User: What surface of the putative tRNA (cytidine(34)-2'-O)-methyltransferase does this nanobody cover?

Target: MATLNIVMVEPEIPQNTGNVARTCAATGATLHLVGPMGFTIDDKKLKRAGLDYWHLLDIRYYATLSDFFKQNTGDFFYFSTKAPRTHTQVSYPDNSYLVFGKETAGLPEELLQKNPDSVVRIPMLEEARSLNLSNAVAIGVYEALRQWDYPRLTRIGHPRSFTW

Starting nanobody: QVQLQESGGGLVQAGGSLRLSCATSTHISSGYVLAWFRQAPGKEREFVAVLRWRSGRTDYANSVKNRFTISRDNAKNTVYLQMNSLKPEDTAVYYCAAVRIIIVGSSLDLDVNWGQGTQVTVSS

Predicted starting complex, target first:
Amino acid sequence: MATLNIVMVEPEIPQNTGNVARTCAATGATLHLVGPMGFTIDDKKLKRAGLDYWHLLDIRYYATLSDFFKQNTGDFFYFSTKAPRTHTQVSYPDNSYLVFGKETAGLPEELLQKNPDSVVRIPMLEEARSLNLSNAVAIGVYEALRQWDYPRLTRIGHPRSFTW
Amino acid sequence: QVQLQESGGGLVQAGGSLRLSCATSTHISSGYVLAWFRQAPGKEREFVAVLRWRSGRTDYANSVKNRFTISRDNAKNTVYLQMNSLKPEDTAVYYCAAVRIIIVGSSLDLDVNWGQGTQVTVSS
Repeated sequence: MATLNIVMVEPEIPQNTGNVARTCAATGATLHLVGPMGFTIDDKKLKRAGLDYWHLLDIRYYATLSDFFKQNTGDFFYFSTKAPRTHTQVSYPDNSYLVFGKETAGLPEELLQKNPDSVVRIPMLEEARSLNLSNAVAIGVYEALRQWDYPRLTRIGHPRSFTW
Repeated sequence: QVQLQESGGGLVQAGGSLRLSCATSTHISSGYVLAWFRQAPGKEREFVAVLRWRSGRTDYANSVKNRFTISRDNAKNTVYLQMNSLKPEDTAVYYCAAVRIIIVGSSLDLDVNWGQGTQVTVSS
């Protein structure tokens, strides 16, 4: 089964991160959170026994973007409204990383400049500034999944009162 | 709120096997993972195994890898821990937990639901 990774770089709004975590849980993607974040992470309810409980949820935390790149290799795709191509114009191989920036500013332009062939955008009306971060992530996730033909995902539902 | 009930603990000789069960009160579809933890007398609770319900991906503590297997039965809303080649060091109360991310105010937090535990005793 192909591996999909979602990266949130310096996310600022916890509700967006919570929504993305639900999307990752529903699809089997791994979530990577790259600090510093605009909100706190609280795991006071769990005793630490030499184990990162966030890892149990397929959630990884990194203090900096540099730490993230030191620990991760694969095919990286940077989502930005500044991109010269759409998110559907690239192929997403196994172990792809879909990288999203902070709500107020997106990804640093230096990162985009270093990776020009891997920068993509979701099409939208010219007057629109951007999509909500959690919506953008969901769109990116489901394009990669569409290309992979939705591996191990339920594709047919069953109504209560009738059959299709 | 998920309610969890462990069963299957008991006394077993070293080298033996046991299968623990964790019955859940409801269908687990809201981003939960199911995990087994254990706590030996005088020690902190430690991770044993995890099953990510929707993806089916599993992980194990190094101390139990290749000896313990976590599995599920979706029809019964039940998670199992098959424990083989048991050692005296495996003696502990074993707990089932359901874990998910939640938002509390302006923080990301973990919602952890614990079972009451089942005793496993491995004699030499």

Advisor: It covers a largely hydrophobic helical patch at target Y53, W54, L56 and L57, extending to D58, P14, A26 and the F39–D42 loop. Numbering is sequential along each chain, without an antibody scheme. All structures and outcomes here are computed, not measured.

User: Does predicted binding rise after the binder substitutions I103V and L108Y?

Advisor: No, it falls sharply. In CDR3, I103 touches target P14 and Q15, while L108 nestles against target T17, F39 and W54. Tyrosine may fit poorly there, but the variant has no reliable pose to inspect.

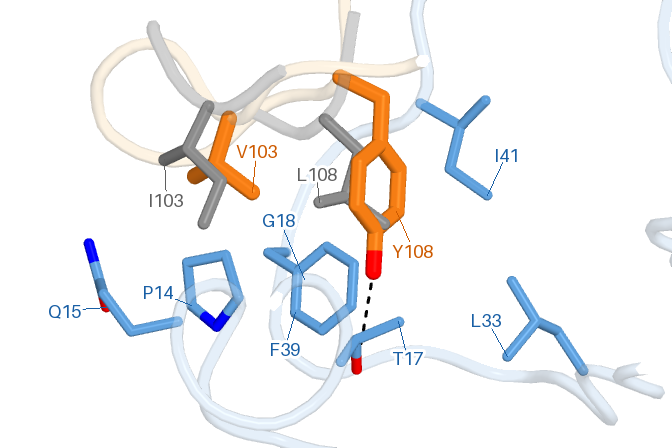
L108Y and I103V near target P14, Q15 and F39, with old side chains gray, new ones orange and target residues blue. In every panel, a dashed line is a polar contact in that particular model; the text counts only contacts that most of the models share.

User: Describe the change in predicted affinity from R57V and V112L.

Advisor: It holds about steady, so the starting design remains the parent, the best so far. CDR2 position 57 loses its salt bridge to target D58 but escapes the like charge of target R60, and L112 in CDR3 reaches target Y53. These effects may cancel.

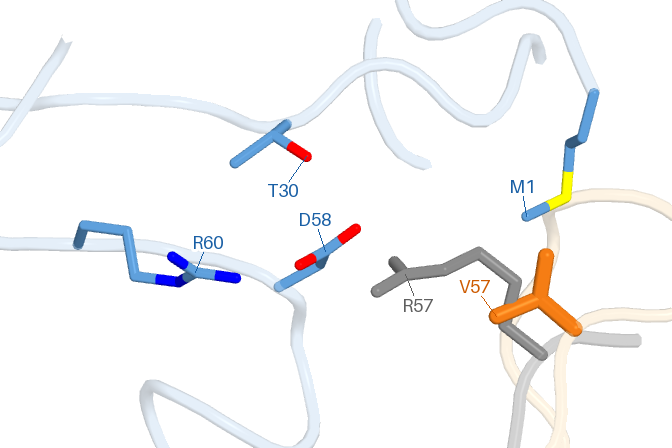
R57V near target D58 and R60.

User: Do I103L and S107R weaken or strengthen the grip?

Advisor: Neither; the modelled grip is essentially unchanged, and the parent stays. Binder L103 still meets target P14 and Q15. CDR3 position 107 trades a hydrogen bond to target T40 for packing and a salt bridge with target D42, apparently without net benefit.

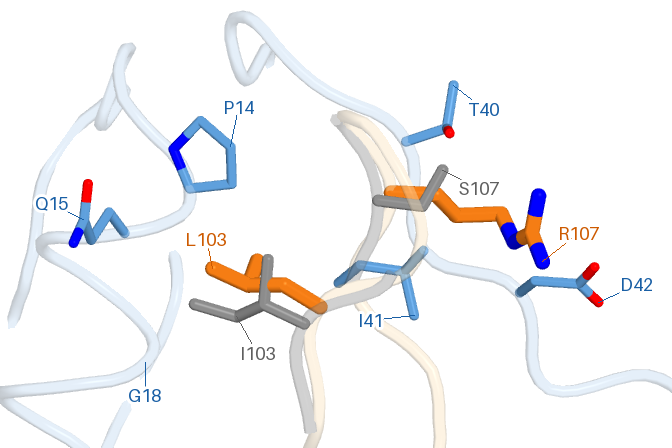
I103L and S107R near target P14, Q15, T40 and D42.

User: I'm considering ordering the I101L, L110I variant. Does it bind better or worse than the parent?

Advisor: Better, as predicted binding improves, and it becomes the parent. In CDR3, L101 keeps the contacts with target W54 and I59, while position 110 shifts from target L46 and Y53 to Y53 and W54. The rearranged branching may fit these aromatics more snugly, though neither substitution can be credited alone.

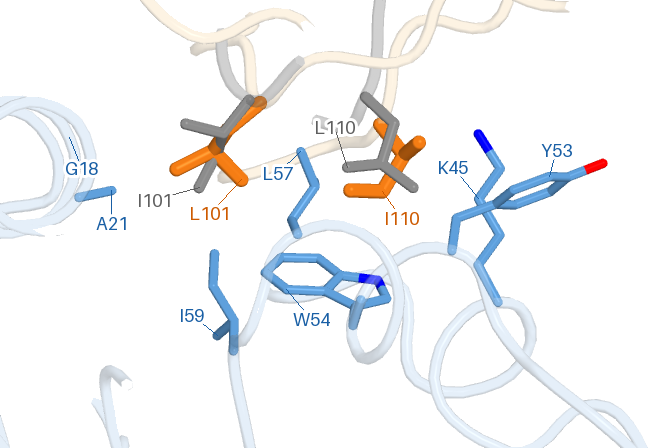
I101L and L110I near target Y53, W54 and I59.

User: Determine whether binding rises after R57E and L108V.

Advisor: No, predicted binding drops steeply, leaving no dependable pose. Glutamate would put a negative charge beside target D58, its predecessor's salt-bridge partner. Valine may also be too short to replace leucine against target P14, T17 and F39.

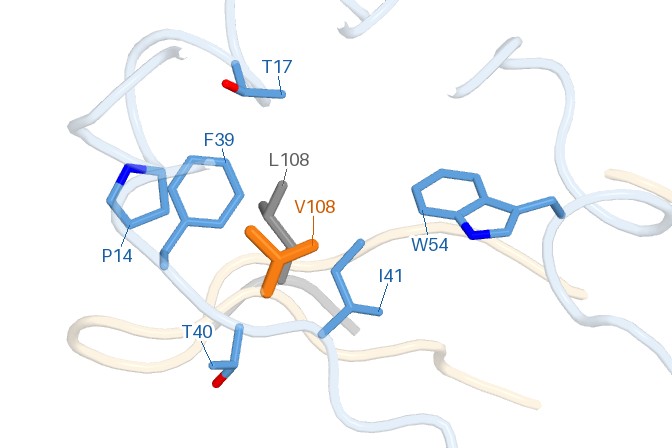
L108V near target P14, T17 and F39.

User: How does affinity respond to R52L and I110F?

Advisor: Predicted affinity falls. In CDR2, leucine loses R52's salt bridge to target D58 and its hydrogen bonds to the target backbone at H55 and L56. Binder F110 adds contacts with target D43, L46 and L57, which seemingly cannot compensate.

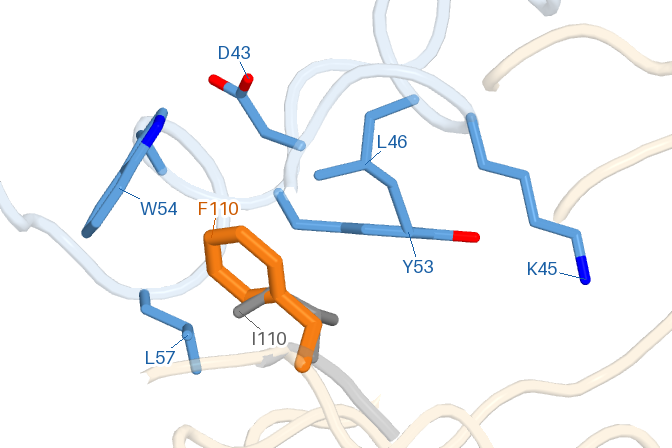
I110F near target L46, Y53 and W54.

User: Is the grip stronger or weaker with V50H and I110M?

Advisor: Far weaker in the prediction, with no trustworthy pose. The parent's V50, in CDR2, rests on target L56, and its I110 on target Y53 and W54. Polar histidine or flexible methionine may suit that hydrophobic surface poorly.

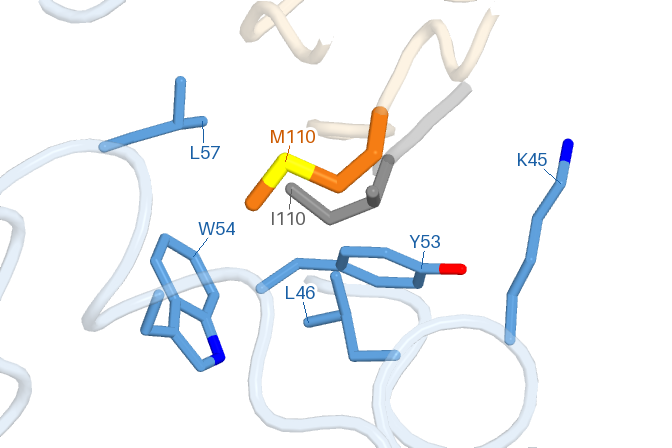
I110M near target Y53 and W54.

User: Would an R52W, R100V variant bind better or worse than the parent?

Advisor: Worse; computed binding drops. Binder W52 keeps a hydrogen bond to the backbone of target L56, but loses the one to H55 and the D58 salt bridge. CDR3 position 100 only grazes target L57 either way, so losing R52 is the likelier cause.

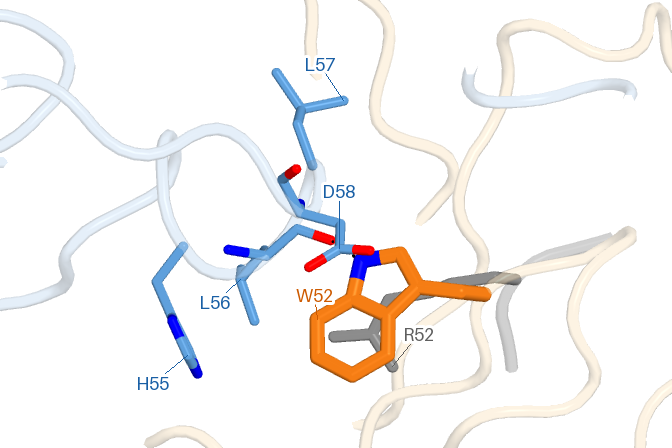
R52W near target H55, L56 and D58.

User: Does binding rise after R54L and D109S?

Advisor: Yes, predicted binding rises, making this the new parent. L54 in CDR2 covers target A25 and A26 as arginine does, perhaps matching their methyl groups better. S109 in CDR3 gives up a salt bridge to target K45 but removes a like charge near target D42. Binder R57 also gains a hydrogen bond to the backbone of target G28. Either substitution could be responsible.

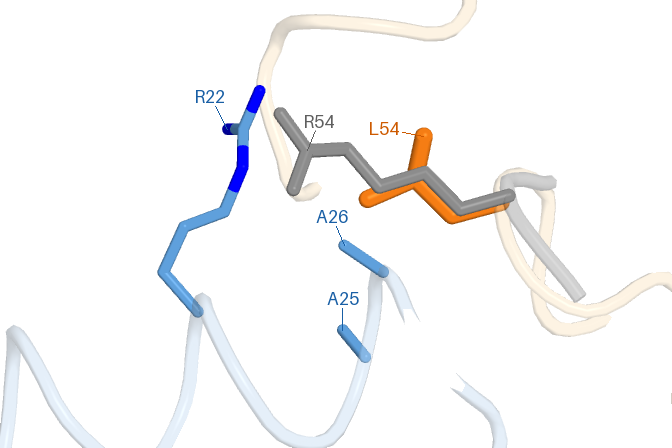
R54L near target A25 and A26.

User: Describe what R52L and S107T do to affinity.

Advisor: Predicted affinity falls. Binder T107 spreads from target T40 onto I41 and D42, but L52 again forfeits the polar bonds to target H55, L56 and D58. That recurring loss suggests the arginine matters.

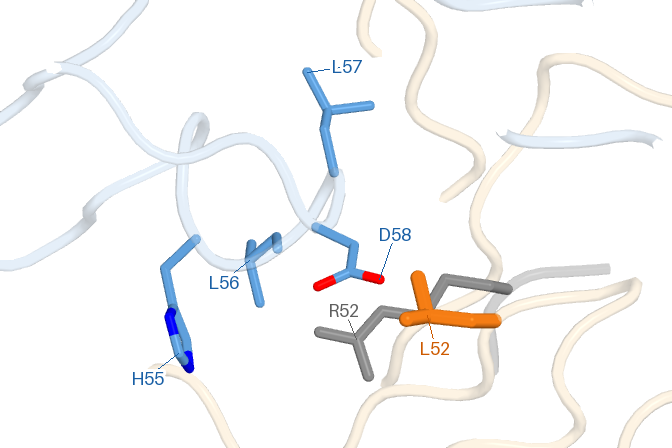
R52L near target H55, L56 and D58.

User: Do S30E and S55D tighten or loosen the grip?

Advisor: They loosen the modelled grip. CDR1 position 30 merely brushes target R22 before and after. D55 in CDR2 gains a backbone hydrogen bond with target R152, but binder R52 loses its bond to target L56 and binder L108 leaves target W54, which may cost more.

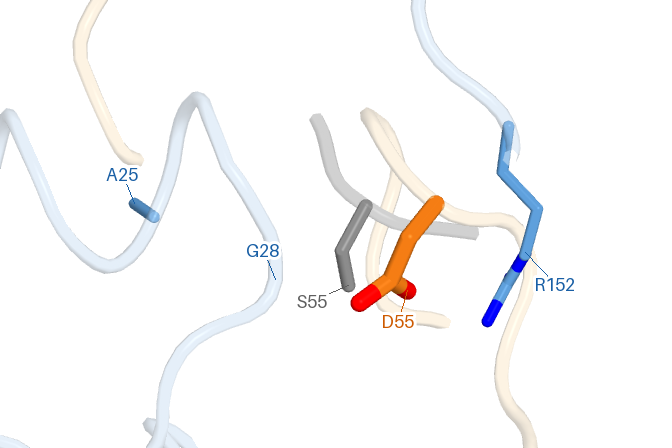
S55D near target A25, G28 and R152.

User: If I order L54F with I103M, should I expect better or worse binding?

Advisor: Worse, by prediction. Binder F54 still covers target A25 and A26, and M103 still meets target P14 and Q15. Binder L101 slips off target I59, but otherwise the contacts explain little.

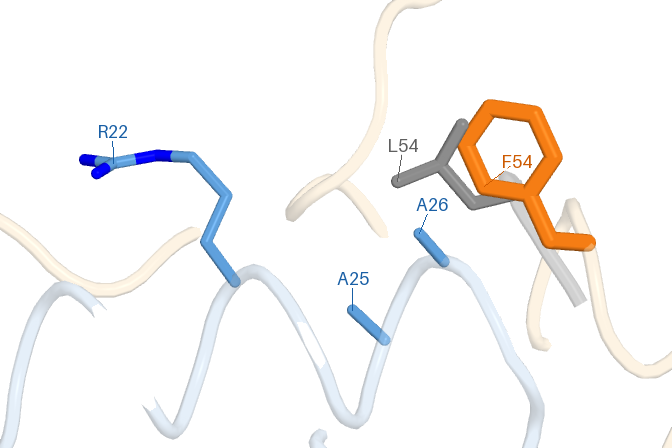
L54F near target A25 and A26.

User: Determine whether S106D with L108E raises binding.

Advisor: No, predicted binding falls heavily, and no convincing pose emerges. The parent's S106, in CDR3, only skims the target, whereas its L108 lies against target T17, F39 and W54. Burying a charge there is probably costly.

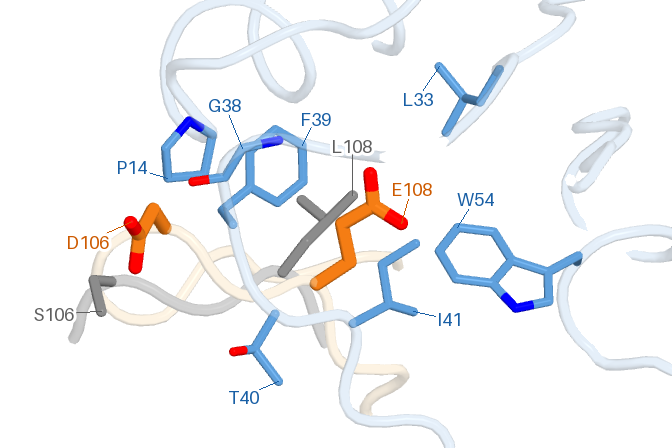
L108E and S106D, laid onto the parent's pose, near target F39, T40 and W54.

User: What happens to affinity with G31E and L108F?

Advisor: Computed affinity falls. E31 in CDR1 gains a salt bridge to target R22. Binder F108 keeps the backbone hydrogen bonds with target T40 and D42 but exchanges target W54 for P14 and I41. Other CDR3 contacts disappear, suggesting that the ring displaces the loop.

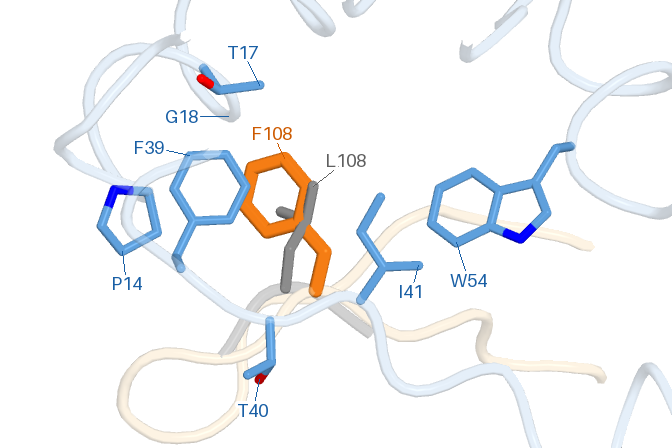
L108F near target P14, F39, I41 and W54.

User: Do G31A and R52Q strengthen or weaken the grip?

Advisor: They weaken the predicted grip. Binder A31 hardly reaches target R22. Binder Q52 hydrogen-bonds to the target backbone at L56 and L57 but cannot form the D58 salt bridge, so polarity alone seems insufficient.

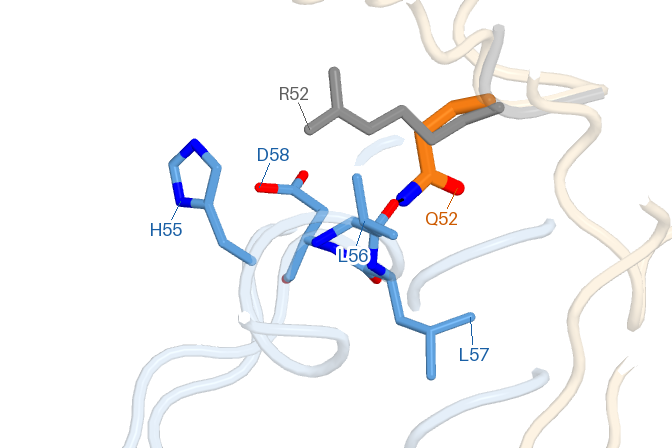
R52Q near target L56, L57 and D58.

User: Is the S106T, L108F variant a better or worse binder than the parent?

Advisor: Worse; expected binding drops. Binder T106 adds a backbone hydrogen bond with target T40. As in the other L108F step, binder F108 loses target W54 and binder I103 loses target Q15, which points toward the phenylalanine.

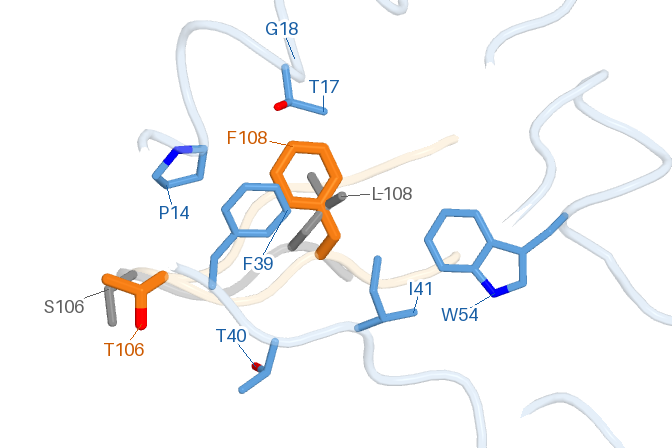
L108F and S106T near target P14, F39, T40 and W54.

User: Does binding rise with L101F and I103N?

Advisor: No, it falls greatly in the prediction. Binder F101 adds contacts with target G18 and A21, but N103 gives up the packing on target P14 and Q15, and binder L108 loses target W54. Crowding and lost hydrophobic contact may both contribute.

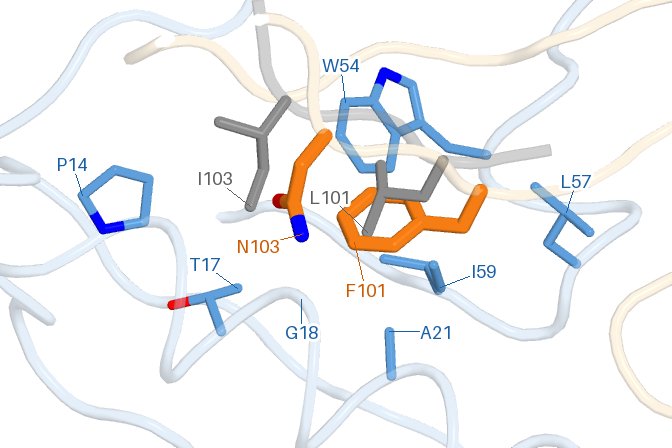
L101F and I103N near target P14, G18, A21 and W54.

User: Describe the affinity change from V33Y and L54I.

Advisor: Predicted affinity falls sharply. Y33 in CDR1 extends from target L57 to A25 and D58 and bonds to L57's backbone, while binder I54 shifts toward target T27 and G28. Binder R52 loses its hydrogen bond to target L56, and binder I110 leaves target W54, so the added bulk may unsettle the interface.

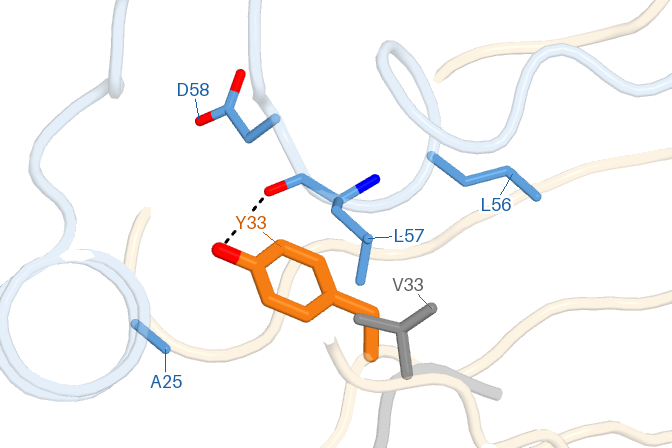
V33Y near target A25, L57 and D58.

User: Which design is best overall?

Advisor: The one carrying R54L, I101L, D109S and L110I. It is predicted to bind far better than the start, with moderate confidence in its modelled interface.

Final nanobody: QVQLQESGGGLVQAGGSLRLSCATSTHISSGYVLAWFRQAPGKEREFVAVLRWLSGRTDYANSVKNRFTISRDNAKNTVYLQMNSLKPEDTAVYYCAAVRLIIVGSSLSIDVNWGQGTQVTVSS

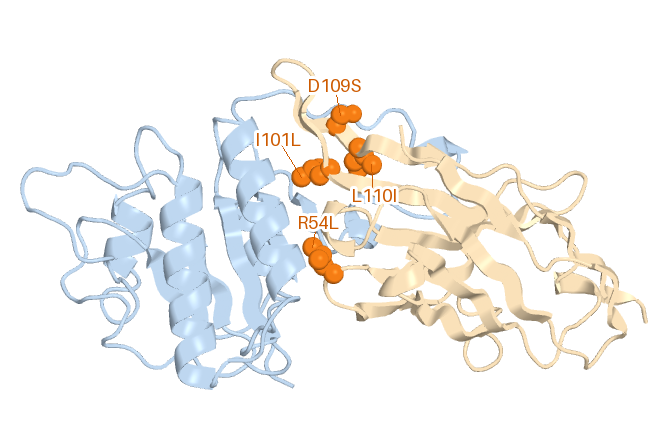
The final complex, with the target pale blue, the binder pale orange and the substituted side chains as orange spheres.

User: What does this target want from a binder?

Advisor: The predictions favor medium-sized aliphatic side chains in CDR3: L101, L108 and I110 around target W54, and I103 on target P14 and Q15, where leucine also seems tolerated. Binder L108 additionally pairs its backbone with target T40 and D42. Hydrophobic binder V33, V50, V99 and framework F37 and F47 cover target L56 and L57.

They also favor arginine at binder 52, engaging both target D58 and the neighboring backbone, and leucine at binder 54 together with an uncharged serine at 109.

Because the substitutions come in pairs, individual blame is inferred. Still, the predictions argue against replacing binder R52 or L108, putting large rings at 33, 54, 101 or 110, or placing polar residues at 50 or 103.